Mutating a nanobody against a bacterial ferredoxin

The target is the ferredoxin subunit of a bacterial non-heme iron oxygenase: MARFVKVADVGEVPPGTVKLVFVEGFPVALYNVEGQVYATDDTCTHDEASMSEGKLTGPVIKCYLHGAEYDVRTGKVLRMPAVAPLNTHAVKVEGKEIWVSLDGQGQGGGSL

The starting nanobody, numbered sequentially rather than by an antibody scheme: EVQLVESGGGLVQAGGSLRLSCVASGITIEGKAMAWYRQPPGNERDWVATILNDVIEYADSVKGRFTVSRDNAKNTLYLQMNSLEPEDTATYYCWDPFRNIWGQGTLVTVSS

Here is the predicted structure of the unmutated complex.
Amino acid sequence: MARFVKVADVGEVPPGTVKLVFVEGFPVALYNVEGQVYATDDTCTHDEASMSEGKLTGPVIKCYLHGAEYDVRTGKVLRMPAVAPLNTHAVKVEGKEIWVSLDGQGQGGGSL
Amino acid sequence: EVQLVESGGGLVQAGGSLRLSCVASGITIEGKAMAWYRQPPGNERDWVATILNDVIEYADSVKGRFTVSRDNAKNTLYLQMNSLEPEDTATYYCWDPFRNIWGQGTLVTVSS
């Protein structure tokens, strides 16, 4: 069963914004796309820039350093120079709380 | 090849202080997420803190007692540990979450 960790309250991620959170120390970006919250790794697959410092337009996050673009709902690359997709993470919202799972295996430190 | 090397561990009395260092080679740590984890004897690794740019998050158990900093010129991550308690006894690891690379660890023993 996936392990979910509380990372934020809903009010901390207004629509159209990106928020950096840490899931057991692993950096994750949260995106609010018209009331739906998505999560990806915070690290750009091209240049390791922080995705939470990028520009969110609709479901598209643009890396600030070299302009790679990804669909935050799927992690799919939409614009070069990125080649590899962002990993996505499961999100659930319970009441006012946002919870994230790193799929329970292989992410975060050690054998979490 | 990326390597992380921790140092500064040792035996310290409860209430005491230590500063741990993690020297990185093969990568430049500036602008990247870097973390501290610890493994108490007979237990699983626990997250201690993560730094990414100007954002630092701490585990609740160490807030107010531990401080993360880094010296980009020396490519070194620090963990300042104050008000140490016997429960802080652990092997402390430096972690690169994106590459999932760990240092060898440095042992901290806090005696009562």

Every structure and binding effect here is a computed guess, presumably a reasonable one, and none has been measured.

Design 1. The mutation is N to L at position 100, in CDR3, where the asparagine makes no steady contact with the target. Is binding tighter, looser or the same? Prediction: much looser. The nanobody can no longer be placed on the target with confidence. The contacts do not explain why trading an amide for a hydrocarbon costs so much here. The starting sequence remains the reference, the best design so far and the base for the next mutation.

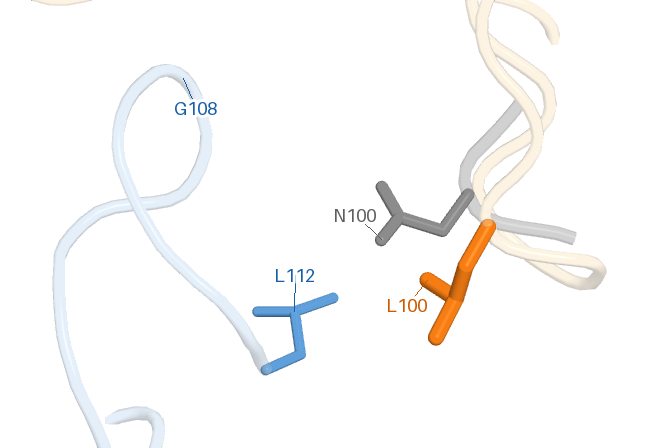
N to L at position 100 near target G108 and L112, with the old side chain in gray, the new one in orange and target residues in blue. Throughout, dashed lines are the polar contacts of just the one model drawn; only those that persist from model to model count as bonds in the text.

Design 2. This design pairs L to R at position 52, in CDR2, with P to G at position 97, in CDR3. The leucine rests against target L20 and F22, and the proline against target F26 and P27. Is the effect on affinity positive, negative or null? Prediction: negative. The nanobody shifts, rearranging several other contacts. Its R52 keeps target F22 and hydrogen-bonds to the backbone of G25 but leaves L20, while the glycine only grazes the surface. Both mutations remove nonpolar packing, so either could be responsible. Neither is kept.

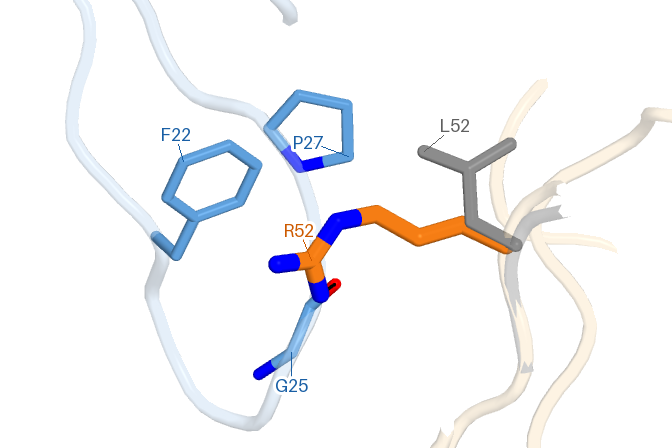
L to R at position 52 with target F22, G25 and P27, the old binder overlaid on the new pose.

Design 3. The mutation is W to Y at position 95, a CDR3 residue lying against target F26 and G108. Is this variant expected to be the better binder? Prediction: no, far worse. No reliable binding arrangement emerges. Although tyrosine is also aromatic, it differs in shape and polarity, and simply having a ring here is apparently not enough. The reference stands.

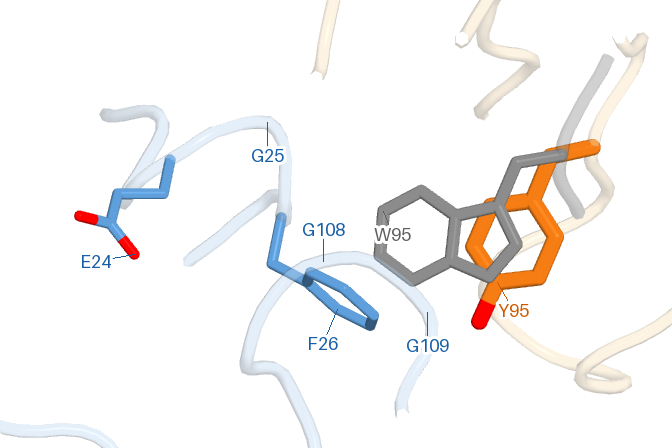
W to Y at position 95, with target E24, G25, F26, G108 and G109.

Design 4. Next is L to F at position 52, the CDR2 leucine that touches target L20 and F22. What happens to the thermodynamic favourability of binding? Prediction: it goes up. The phenylalanine keeps both contacts and also reaches target P27, D42 and S50, while nanobody framework residue W47 picks up target F22. The larger, flat side chain probably covers more of this surface while preserving the nonpolar contact that leucine supplies. This design becomes the reference.

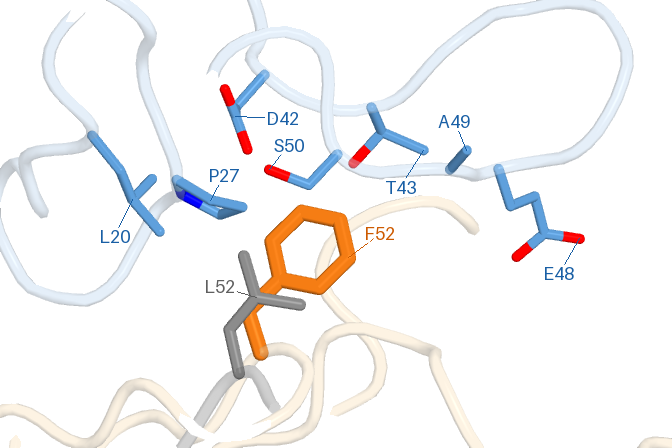
L to F at position 52, among target residues including L20, P27, D42 and S50.

Design 5. The mutation is E to W at position 57, where the CDR2 glutamate leans on target F22. Does binding tighten, loosen or stay the same? Prediction: it loosens greatly. The complex has no dependable modelled structure. Tryptophan might seem a natural partner for phenylalanine, but it may be too bulky for this spot, or the position may need a polar group. Nanobody E57 stays.

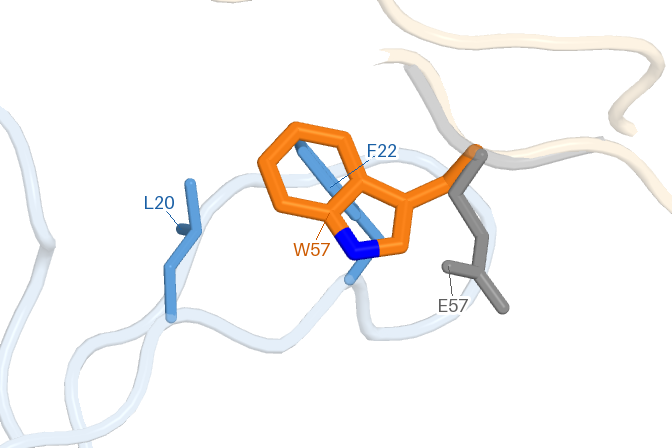
E to W at position 57 with target L20 and F22, the variant overlaid on the earlier design's pose.

Design 6. Here the change is K to N at position 32, in CDR1, where the lysine lies alongside target E48. Is the effect on affinity positive, negative or null? Prediction: strongly negative. The asparagine hardly reaches that glutamate, and the nanobody moves on the target. Lysine's long chain and positive charge plausibly suit this acidic neighbour, and a short, neutral amide offers neither. The mutation is dropped.

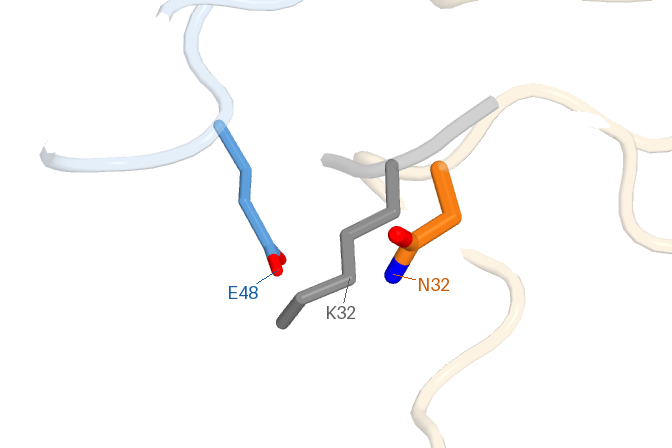
K to N at position 32, beside target E48.

Design 7. The mutation is V to R at position 55, a CDR2 valine nestled against target L20 and F22. Should this variant bind better than the reference? Prediction: no, much worse. The binding position shifts, and the arginine loses target L20 and only brushes F22. A compact, nonpolar side chain probably suits these two hydrophobic strand residues better than a long, charged one. The valine is retained.

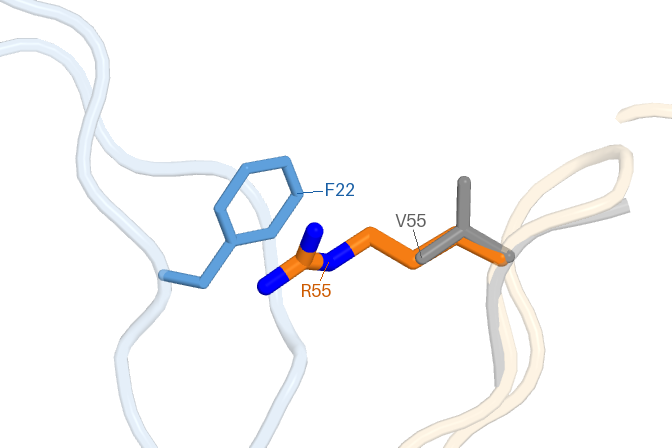
V to R at position 55 with target F22, the old binder overlaid on the new pose.

Design 8. Two mutations come together, K to T at position 32 and N to Y at position 53. The CDR1 lysine touches target E48, and the CDR2 asparagine hydrogen-bonds to E53 in a target helix. How does the favourability of binding respond? Prediction: it falls sharply. The tyrosine trades that bond for one to the backbone of target E48 and lies against A49 and S50. The threonine scarcely meets E48, and nanobody F52 loses target L20. Losing the lysine may be the main cost, as design 6 suggests, but the two effects cannot be separated. Neither mutation goes forward.

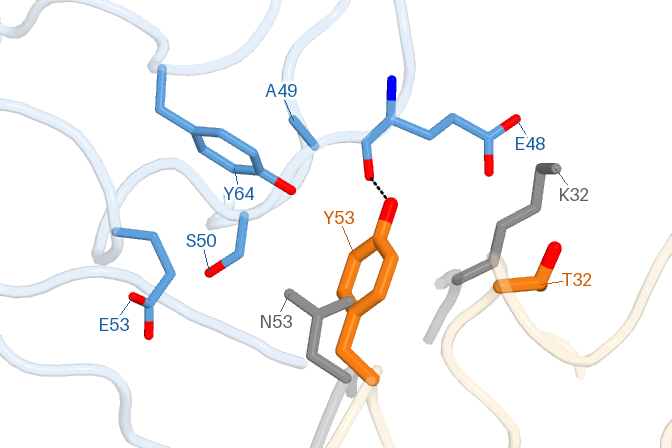
N to Y at position 53 and K to T at position 32, with target E48, A49, S50, E53 and Y64.

Design 9. This design combines G to Y at position 31, in CDR1, with W to Q at position 95, in CDR3. The glycine only skims target E48, while the tryptophan sits against target F26. Is binding tighter, looser or the same? Prediction: tighter. The tyrosine hydrogen-bonds to the backbone of target D47 and covers E48, A49 and L65, while the glutamine makes only glancing contact with target G108 and G109. The nanobody shifts and its K32 forms a salt bridge with target E48, although its D96 also comes near that like charge. Nanobody F52 and T50 give up packing against target F22 and G25, respectively. The tyrosine's new contacts are a plausible source of the gain, but neither mutation is tested alone. Both join F52 in the new reference.

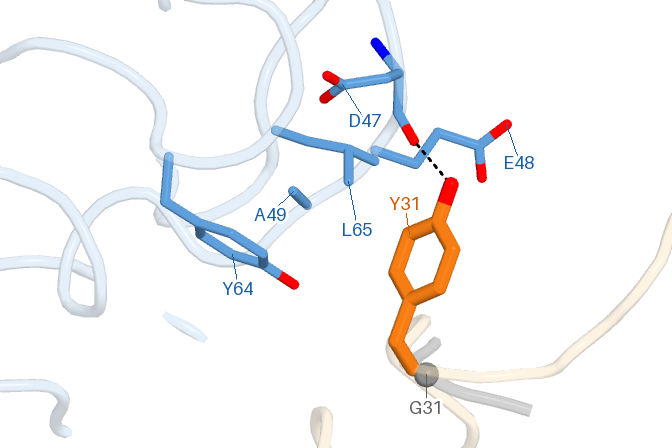
G to Y at position 31, with target D47, E48, A49, Y64 and L65.

Design 10. The mutation is F to G at position 52, whose ring now touches target L20, P27, D42, T43, A49 and S50. Is the effect on affinity positive, negative or null? Prediction: strongly negative. No convincing placement of the nanobody remains. Glycine has no side chain, so it probably leaves a gap where the ring spans the target's strands and loops, and it may also make CDR2 more flexible. The reference is unchanged.

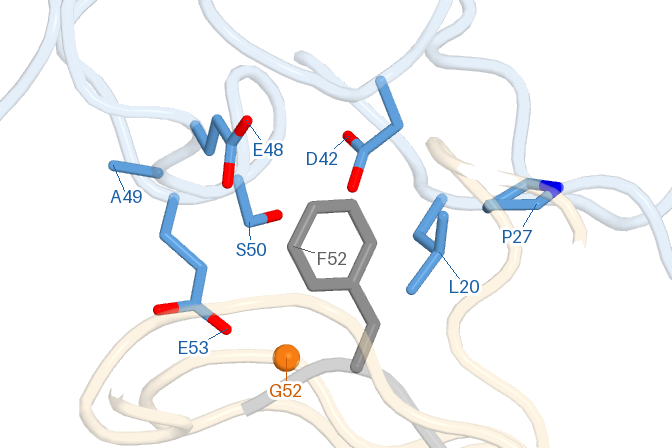
F to G at position 52, among target residues including L20, P27, D42, A49 and S50.

Design 11. Next is K to R at position 32, where the lysine both lies against target E48 and forms a salt bridge with it. Is this variant expected to be the better binder? Prediction: no, far worse. The arginine keeps both interactions, but neighbouring nanobody Y31 loses its hydrogen bond to the backbone of target D47. Arginine's broader tip may nudge CDR1 out of place, though one lost bond only partly explains so large a drop. Charge alone seems insufficient, and the lysine stays.

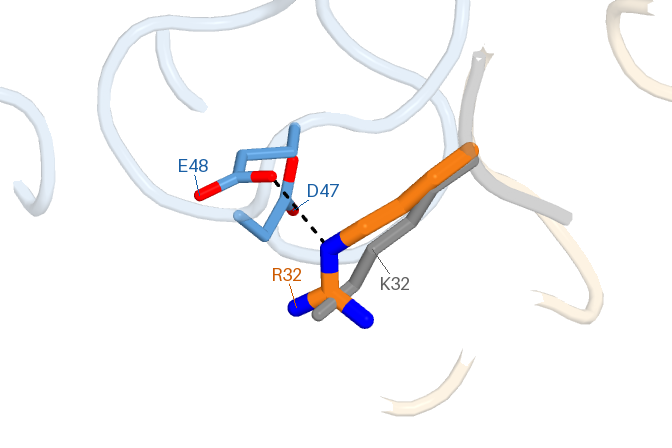
K to R at position 32, with target D47 and E48.

Design 12. The mutation is P to S at position 97, the CDR3 proline resting on target F26 and P27. What happens to the thermodynamic favourability of binding? Prediction: it goes down. The serine keeps only faint contact with both, and nanobody framework residue Y37 loses its hydrogen bond to the backbone of target E24. Proline likely provides a nonpolar surface and a stiff loop, which a small, polar serine cannot match. The proline is kept.

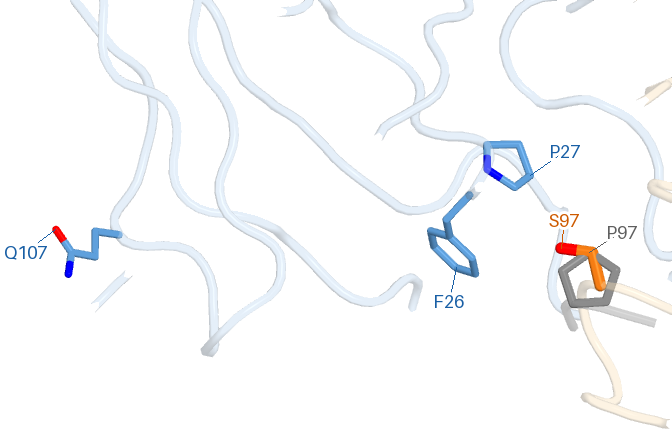
P to S at position 97, with target F26 and P27.

Design 13. This design pairs Y to R at position 31 with F to N at position 98. The CDR1 tyrosine bonds to the backbone of target D47 and touches E48, A49 and L65, while the CDR3 phenylalanine meets target T43 and E48. Does binding tighten, loosen or hold steady? Prediction: it loosens greatly. The arginine exchanges the tyrosine's contacts for a hydrogen bond to target Y64. The asparagine touches and hydrogen-bonds to target T43 but leaves E48. The new polar bonds apparently cannot replace the aromatic packing around that glutamate, though each mutation's share is unknown. Both are discarded.

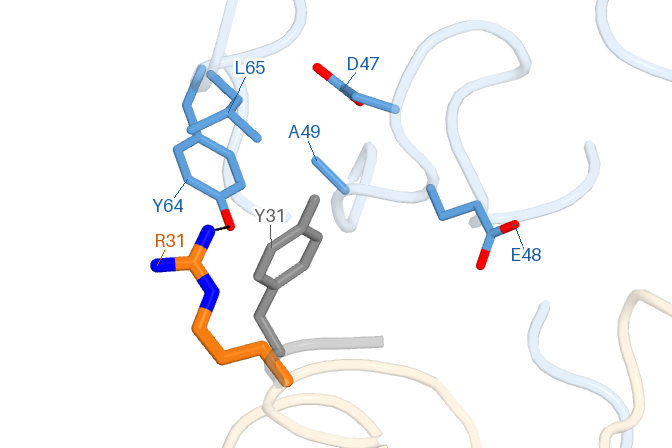
Y to R at position 31, with target D47, E48, A49, Y64 and L65.

Design 14. Both mutations are in CDR3: Q to V at position 95 and N to M at position 100. The glutamine just brushes target G108 and G109, and the asparagine brushes G108. Is the effect on affinity positive, negative or null? Prediction: strongly negative. The valine has no lasting target contact, and the methionine only grazes target L112. Elsewhere, nanobody Y31 loses its bond to target D47, and nanobody P97 loses target P27. These nonpolar replacements may act indirectly by altering the shape of CDR3, which would also fit design 1, but neither can be singled out. The reference holds.

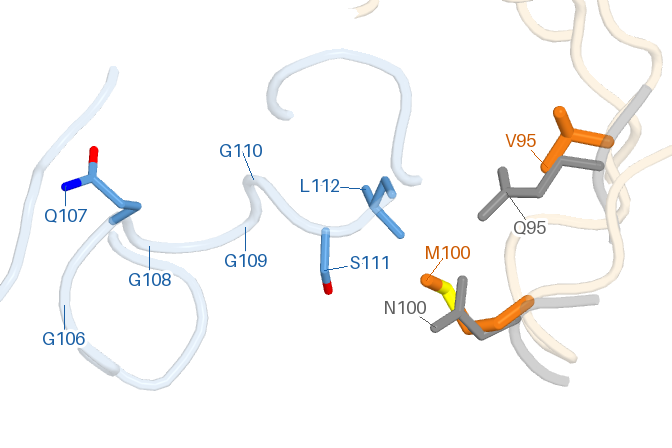
N to M at position 100 and Q to V at position 95, with the target stretch from G106 to L112.

Design 15. Here K to Y at position 32 comes with F to Y at position 98. The lysine forms its salt bridge with target E48, and the phenylalanine lies against target T43 and E48. Should this variant bind better? Prediction: no, much worse. Its position on the target becomes uncertain. Removing the positive charge is a likely cost, in line with the other replacements of this lysine, but the added hydroxyl at position 98 could also contribute. Neither mutation is kept.

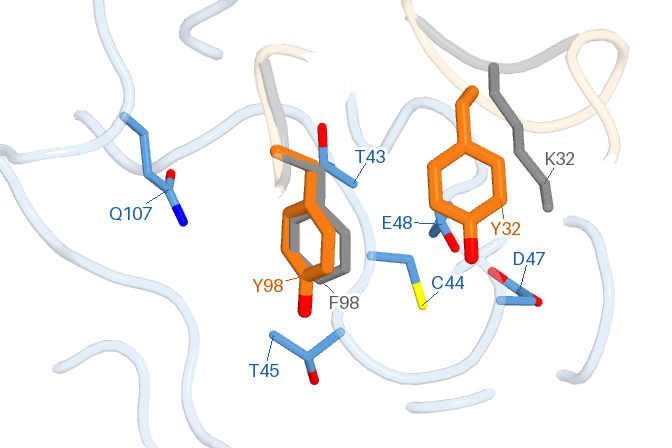
F to Y at position 98 and K to Y at position 32 near target T43, D47 and E48, the variant overlaid on the earlier design's pose.

Design 16. The mutation is F to Y at position 52, adding a hydroxyl to the ring that contacts target L20, P27, D42, T43, A49 and S50. How does the favourability of binding respond? Prediction: it drops steeply. No trustworthy bound structure results. The phenylalanine may fit so closely that an extra oxygen clashes, or the hydroxyl may be buried without a hydrogen-bond partner. The reference keeps F52.

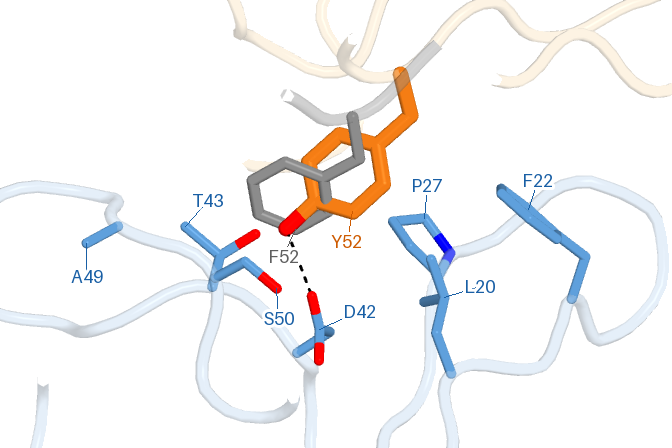
F to Y at position 52, with target L20, F22, P27, D42, T43, A49 and S50.

Design 17. This design combines K to N at position 32, in CDR1, with R to Y at position 99, in CDR3. Both original residues form salt bridges with target E48. Is binding tighter, looser or the same? Prediction: much looser. The nanobody finds no well-defined place on the target. Removing both positive partners of the glutamate may leave its repulsion with nanobody D96 unbalanced. The lysine mutation is already very costly in design 6, so the arginine's own importance stays unclear. Neither is carried forward.

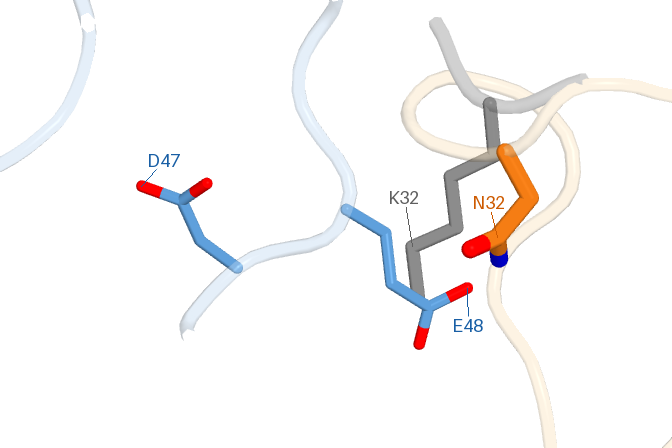
K to N at position 32 with target D47 and E48, the variant overlaid on the earlier design's pose.

The best overall is design 9, carrying G to Y at position 31, L to F at position 52 and W to Q at position 95. Its interface is modelled with confidence, and it is predicted to bind far better than the starting nanobody.

Its sequence is: EVQLVESGGGLVQAGGSLRLSCVASGITIEYKAMAWYRQPPGNERDWVATIFNDVIEYADSVKGRFTVSRDNAKNTLYLQMNSLEPEDTATYYCQDPFRNIWGQGTLVTVSS

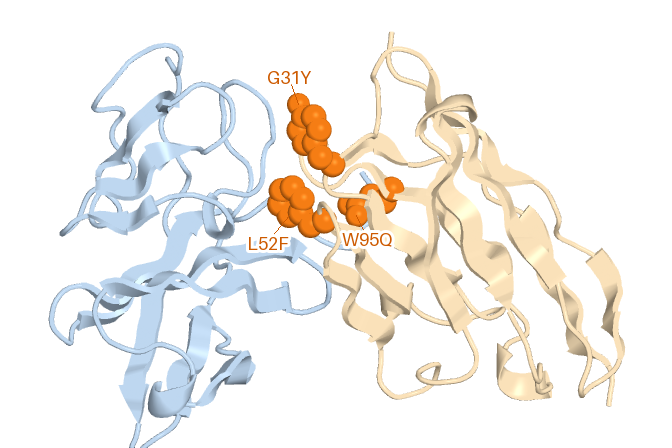
The whole final complex, with the target in pale blue, the nanobody in pale orange and the side chains that differ from the start as orange spheres.

On the target's hydrophobic strand residues, L20, F22, F26 and P27, the predictions favour closely fitting nonpolar side chains: phenylalanine at nanobody position 52, valine at 55 and proline at 97. Nanobody W47, T50 and E57 add packing against target F22, while nanobody Y37 and T50 hydrogen-bond to the backbone of the adjoining target loop. Around target E48, the predictions favour aromatic rings together with positive charges, supplied by nanobody Y31, F98, K32 and R99. The case is firmest for K32, since the others change only in paired mutations.

The predictions argue against replacing that lysine, even with arginine, and against removing the ring or adding a hydroxyl at position 52. They also disfavour arginine at 55, tryptophan at 57, tyrosine at 95, serine at 97 and nonpolar replacements for nanobody N100, despite how little of the target that residue touches.